# Fitting a nanobody to the helices of a Helicobacter pullorum DUF6378 protein

How do you cover a helical surface where aromatic and aliphatic side chains sit right beside charged and polar ones? A binder has to bury the greasy parts without stranding the polar groups. That is the problem posed by this DUF6378 domain-containing protein from Helicobacter pullorum.

Target sequence: MNNEVKEILEQRGESYGDFNAVSGDFWRMVEIIQKGDAWGNLDYNAKTALIMVTMKLARIINGGLQKDSLLDIQGYIELILKNSVDIKEAK

Starting nanobody (VHH): QVQLQESGGGLVQAGGSLRLSCAASGSISNIISMDWDRQAPGKQRELVATITFSGRTHYADSVKGRFTISRDNAKNTVYLQMNSLKPEDTAVYYCNALVLNEFFDVVVYWGQGTQVTVSS

Folding the sequences together gives this model.
């Protein structure tokens, strides 16, 4: 990882909480969601978007509610609704 | 960037076995999971098997009990052991990886694919 990337991540850490805490919480949450019985069968649009939502949750729990994190979550949910083919309907 | 190279495909008689390999190289420290997918002629690509960061595995119903995904972390290589092969397993098999990049975006990388042909 080059120094420019490290500097960007450190700056974002100051805005969204400590980078090491966010990264650690992210990977712990990813491990949890990947243990779900349905995880492997999700399409790649859903997998990618749900992992990005997990990153935003890690930022929120470490840096507090920020509007850009909430809007990003909203955007990822819309991508799932638009692009995923196996969305189940509740009855 | 991540590069994925599949190998081990070929022609095999029904009831036979093959072992596919997918070697990962490049920026591989943040791989979230690695999958095997397959695509038969005229059909949509389908998931076959997944192995996650923590080693949990998932399988399509059509291959459960016949295929086993595994990982050798020292070689950064994922394997698909395919037993009791059937003609309907004939497809191009693709390795892919979900990777967290340095900007905290999730990117999917695909291999070139390896042909598996099962004759009756």
């Amino acid at each position: 990882m080059n120094n420019e990337v490290k500097e960007i991540l450190e700056q974002r850490g100051e805005s969204y909480g400590d980078f090491n805490a966010v990264s650690g919480d992210f990977w712990r949450m990813v491990e949890i969601i990947q243990k779900g019985d349905a995880w492997g069968n999700l399409d790649y649009n859903a997998k990618t978007a749900l992992i990005m939502v997990t990153m935003k949750l890690a930022r929120i729990i470490n840096g507090g509610l920020q509007k850009d994190s909430l809007l990003d979550i909203q955007g990822y949910i819309e991508l799932i609704l638009k692009n995923s083919v196996d969305i189940k309907e509740a009855k | 960037q991540v590069q994925l190279q599949e190998s081990g495909g070929g022609l095999v008689q029904a009831g036979g076995s093959l072992r596919l390999s997918c070697a990962a190289s490049g920026s591989i420290s943040n791989i979230i999971s690695m999958d095997w997918d397959r695509q038969a002629p005229g059909k949509q690509r389908e998931l076959v098997a997944t192995i996650t960061f923590s080693g949990r595995t998932h399988y399509a119903d059509s291959v459960k009990g016949r295929f086993t995904i595994s990982r050798d972390n020292a070689k950064n290589t994922v394997y698909l052991q395919m037993n009791s092969l059937k003609p309907e397993d004939t497809a191009v098999y693709y390795c892919n990886a979900l990777v967290l990049n340095e900007f905290f975006d999730v990117v999917v990388y695909w291999g070139q694919g390896t042909q598996v042909t099962v004759s009756s």

All structures and outcomes here are computed predictions, with no experiment to confirm them. Numbering is sequential along each chain and follows no antibody scheme. Mutations are always in the nanobody, and each variant is built on and compared with the incumbent, the best design so far.

## I32Q/H58S

This pair is computed to be unfavorable. In the starting design, CDR1's I32 rests against target W27 and I51, while CDR2's H58 lies on target G40 and hydrogen-bonds to the Q34 backbone. Glutamine adds polarity at a greasy spot and serine has less reach, so either could be responsible. The variant has no reliable pose to inspect.

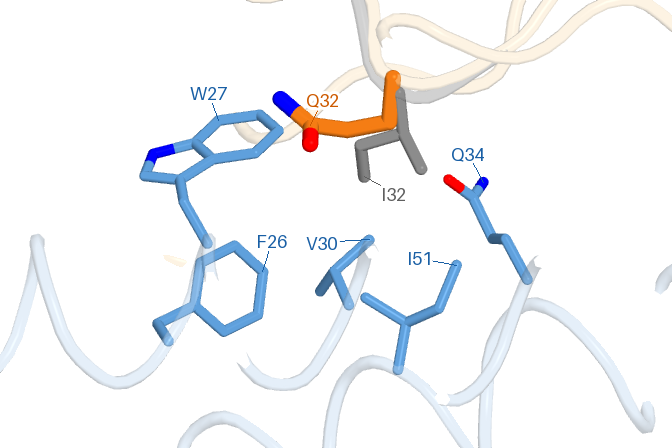
I32Q near target W27, Q34 and I51, with the old side chain gray, the new one orange and target residues blue. Each close-up shows one of several predicted models, with close polar atoms joined by dashes; only those that persist from model to model count as bonds in the text.

## N96R/L98I

Predicted affinity is lower with N96R/L98I. In CDR3, N96 hydrogen-bonds to target Y44, and L98 packs against target Y44 and K47. A long cation near that lysine or an altered branching pattern could disturb the fit, but the pose is too uncertain to tell.

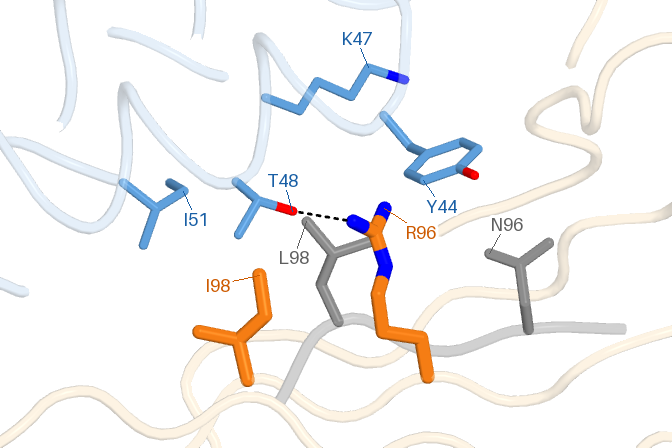
N96R/L98I beside target Y44, K47, T48 and I51.

## L98F

With L98F alone, the modelled interface deteriorates and its geometry is uncertain. Phenylalanine keeps the hydrophobicity, so I suspect shape: a rigid ring may not fit where leucine meets target Y44 and K47.

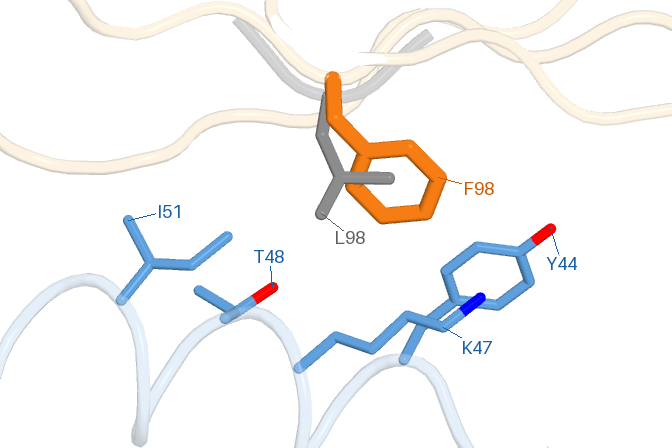
L98F with target Y44, K47, T48 and I51.

## H58S/F104W

H58S/F104W comes out unfavorable in the calculation, without a dependable pose. CDR3's F104 normally touches target L9, F19 and M55, where tryptophan may be too large. Serine again removes the H58 ring, so the blame cannot be divided.

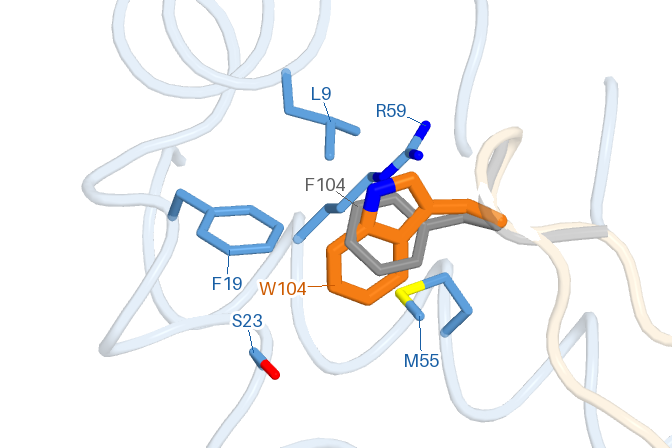
F104W among target L9, F19 and M55.

## H58W/L100T

Predicted affinity drops for H58W/L100T. L100 in CDR3 sits against target F26, W27 and M55, which a small, polar threonine should cover poorly. Tryptophan might also crowd target G40. With no trustworthy pose, both remain guesses.

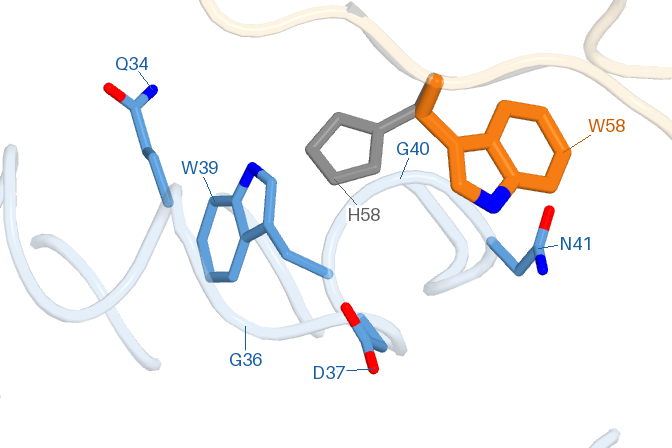
H58W near target Q34, W39 and G40.

## S29D/I32L

The modelled interface improves greatly, and S29D/I32L becomes the incumbent. In CDR1, S29 has no steady partner, whereas D29 grazes target R12. L32 keeps isoleucine's packing on target W27 and I51 and its backbone hydrogen bond to Q34. Binder F104 loses target L9.

Charge attraction or a better-fitting leucine could help, but such modest contact changes do not explain so large a gain.

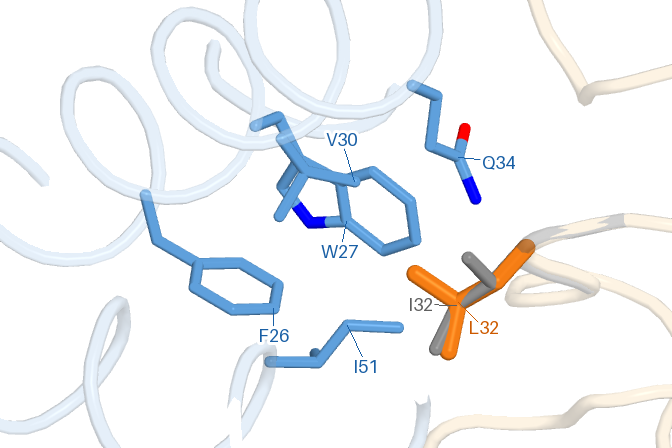
I32L against target F26, W27, Q34 and I51.

## I31D

I31D is computed to be strongly unfavorable. CDR1's I31 hydrogen-bonds to target R12 through its backbone, so an acid here might look attractive. That bond needs no charged side chain, though, and aspartate may unsettle the loop that presents it. No reliable pose is available to check this.

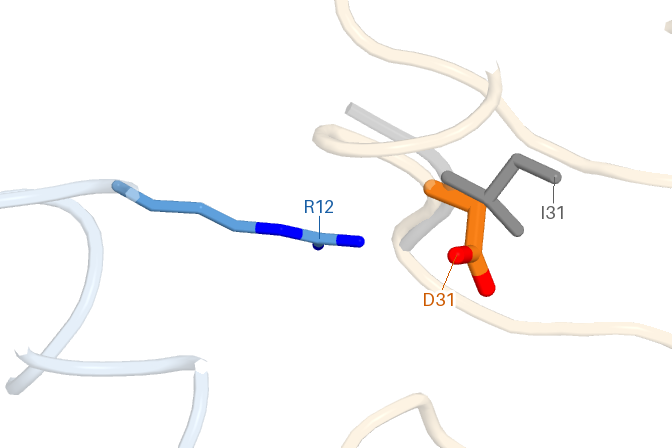
I31D beside target R12.

## T52Y

Predicted affinity is essentially unchanged by T52Y, so the incumbent stays. CDR2's threonine touches target Q34, and tyrosine also reaches W39. Binder F53 gains target Q34, and H58 gains a hydrogen bond to target N41.

Against that, salt bridges from binder D35 to target K47 and binder R56 to target D37 disappear, as does binder L47's contact with target G40. The gains and losses seem to cancel.

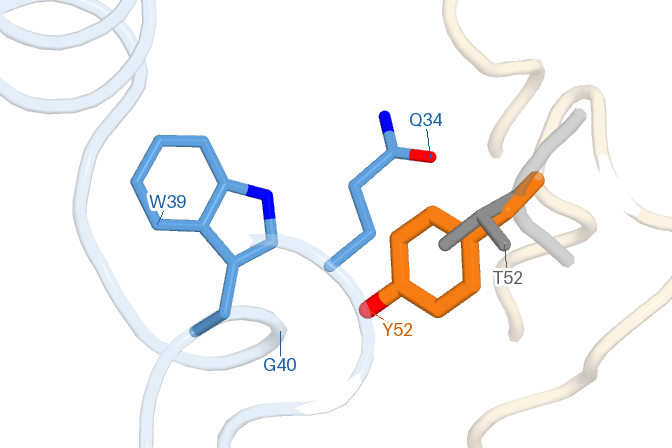
T52Y with target Q34, W39 and G40.

## L100H/V108I

The modelled interface deteriorates sharply with L100H/V108I, leaving the pose unresolved. Histidine puts a polar ring where L100 meets target F26 and M55. Isoleucine only slightly enlarges CDR3's V108, which touches target Y44. Chemistry points toward position 100, though this pair cannot prove it.

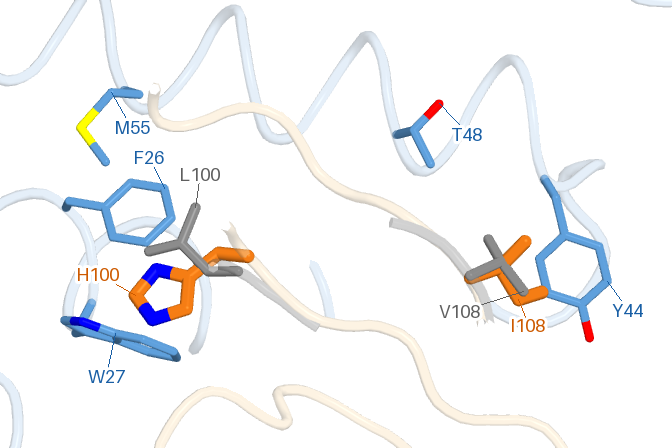
L100H/V108I with target F26, W27, Y44 and M55.

## R56T

Predicted affinity is higher with R56T, which joins the incumbent. Arginine packs on target K35, hydrogen-bonds to its backbone and forms a salt bridge with target D37. Threonine keeps only the packing.

The lost contacts do not explain a gain. Possibly an exposed salt bridge is worth little, and a short neutral residue sits more comfortably beside a lysine.

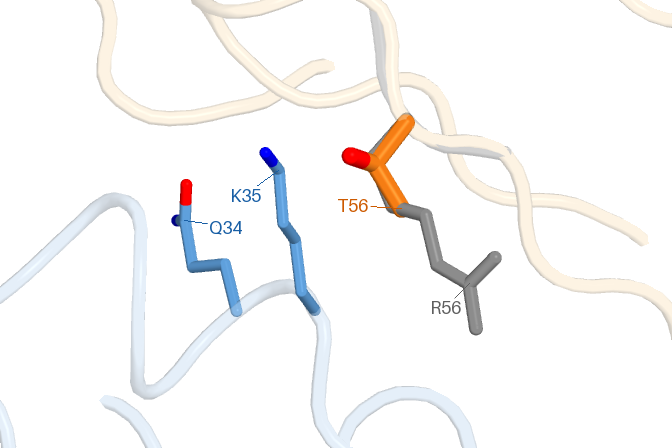
R56T next to target Q34 and K35.

## F53K/H58R

This CDR2 pair is computed to be very unfavorable. The incumbent's F53 covers target W27, V30 and E31, while H58 lies against target W39 and G40 and bonds to the Q34 backbone. Swapping both rings for flexible cations plausibly sacrifices that fit, although the new pose is unreliable.

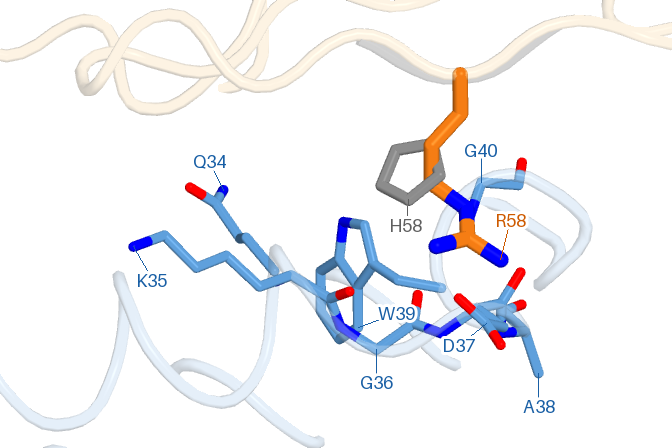
H58R near target Q34, W39 and G40.

## T52Y/F104W

T52Y/F104W lowers predicted affinity. Y52 again adds target W39, with much the same trade-offs as before, but now H58 also loses its bond to the target Q34 backbone. F104 touches target L9, R12 and M55 in this incumbent, whereas tryptophan keeps M55 and swaps the others for S23.

Since T52Y was neutral in an earlier background, tryptophan is the likelier cause, though it is never tested alone.

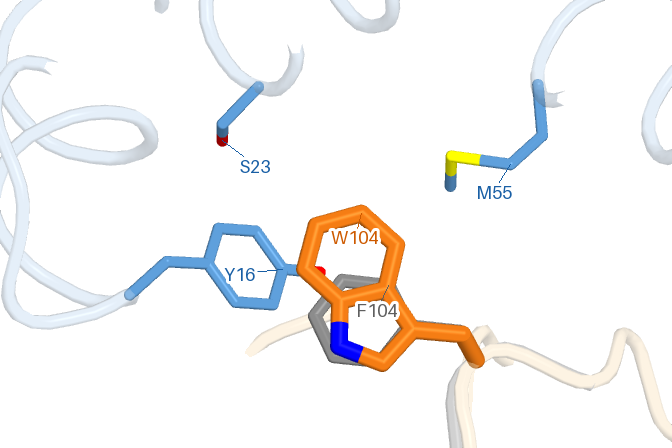
F104W with target Y16, S23 and M55.

## N30Y/D105I

Predicted affinity falls steeply with N30Y/D105I. In CDR1, tyrosine keeps N30's contact with target W27 and adds V5. In CDR3, position 105 only brushes target M52 before and after. The contacts do not account for the loss, a reminder that extra hydrophobic surface need not help.

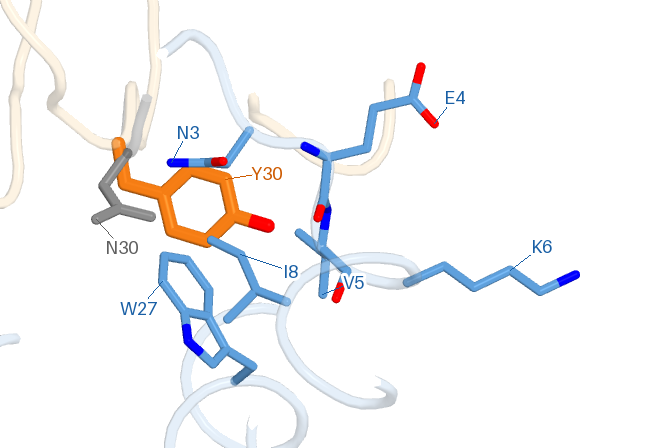
N30Y near target V5 and W27.

## L32N/V106E

The modelled interface deteriorates badly under L32N/V106E, with no credible pose. The incumbent's L32 packs on target F26, W27 and I51, and CDR3's V106 on target T48, I51 and M52. Burying an amide or a carboxylate on this largely nonpolar surface would cost hydration with little in return, so either could hurt.

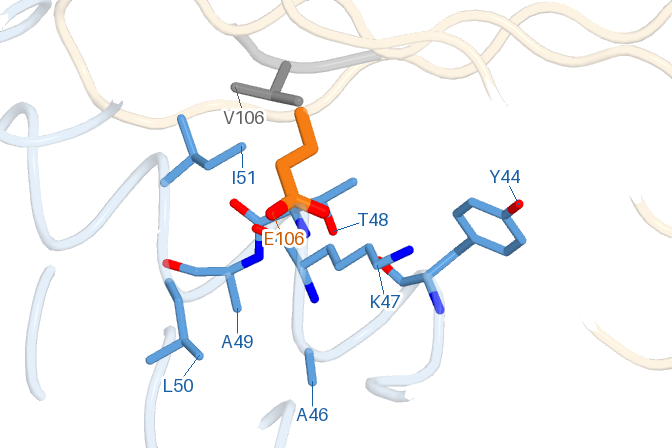
V106E near target K47, T48 and I51.

## F104L/V106P

F104L/V106P is computed to be unfavorable. Leucine holds target M55 but loses L9 and R12. Proline keeps valine's partners, yet binder L98 comes away from target Y44 and K47. Shorter reach at 104 or a proline-constrained CDR3 could be the reason.

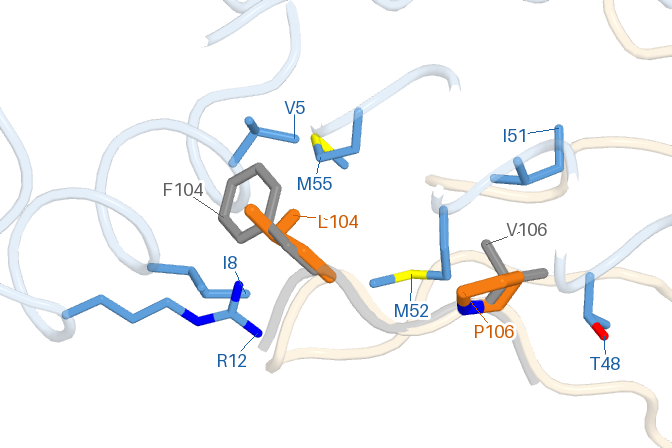
F104L/V106P with target R12, T48, I51, M52 and M55.

## F104M/V106P

Predicted affinity is also lower with F104M/V106P. Methionine likewise retains only target M55, and proline keeps target T48, I51 and M52. Binder L98 loses the same partners, and L32 loses target F26. Both of these variants add proline and remove the ring, so the effects remain entangled.

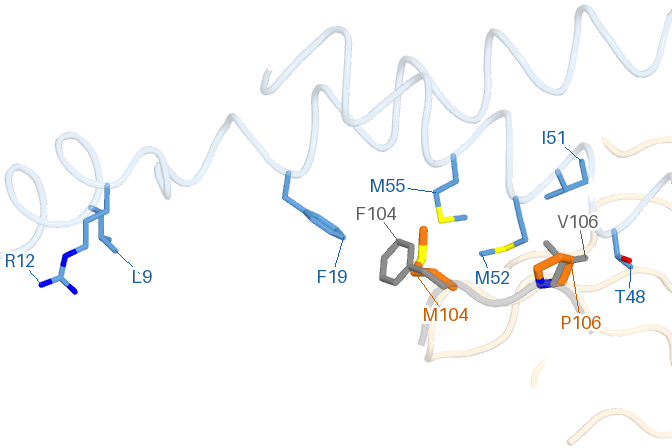
F104M/V106P with target L9, R12, I51, M52 and M55.

## L98M/V108I

With L98M/V108I the modelled interface improves, and the pair is kept. Methionine stays on target K47 but leaves Y44, which I108 touches just as valine did. Binder D35 loses its salt bridge to target K47.

A flexible chain at 98 may fit better than the branched or aromatic ones tried, or isoleucine may cover Y44 more fully. The contacts do not settle it, and neither mutation is isolated.

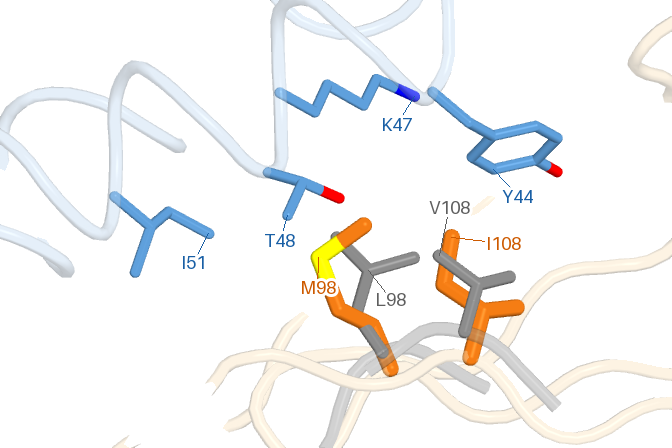
L98M/V108I against target Y44, K47, T48 and I51.

## The resulting design

The best design overall carries S29D/I32L/R56T/L98M/V108I. Its predicted affinity is far higher than that of the start, and its interface is confidently modelled.

Final sequence: QVQLQESGGGLVQAGGSLRLSCAASGSIDNILSMDWDRQAPGKQRELVATITFSGTTHYADSVKGRFTISRDNAKNTVYLQMNSLKPEDTAVYYCNAMVLNEFFDVVIYWGQGTQVTVSS

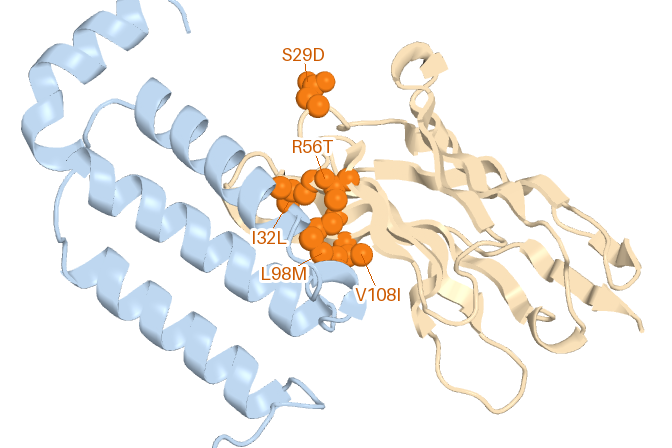
The final complex, target pale blue and nanobody pale orange, with side chains that differ from the start as orange spheres.

## What this target wants

The predictions favor nonpolar cover for target F26, W27, I51, M52 and M55, supplied by binder L32, L100 and V106. They also favor keeping phenylalanine at 53, over target W27, V30 and E31, and at 104, which ends up against target F19.

Target Y44 anchors the other part of the modelled site. It hydrogen-bonds with binder D35, D37 and N96 and packs against I108 and W110, while flexible M98 lies on target K47. At target Q34, the models favor retaining the hydrogen bonds from binder H58 and the L32 backbone. Short, neutral T56 suits target K35, and D29 belongs to the most favorable pair.

The changes to avoid, by these predictions, are aspartate at 31 and phenylalanine at 98. On evidence from paired mutations only, be wary of polar residues at 32, 100 or 106, proline at 106, N30Y with D105I, and replacing F53, H58 or F104. Salt bridges need not be preserved for their own sake, since the modelled interface improves in variants that give them up.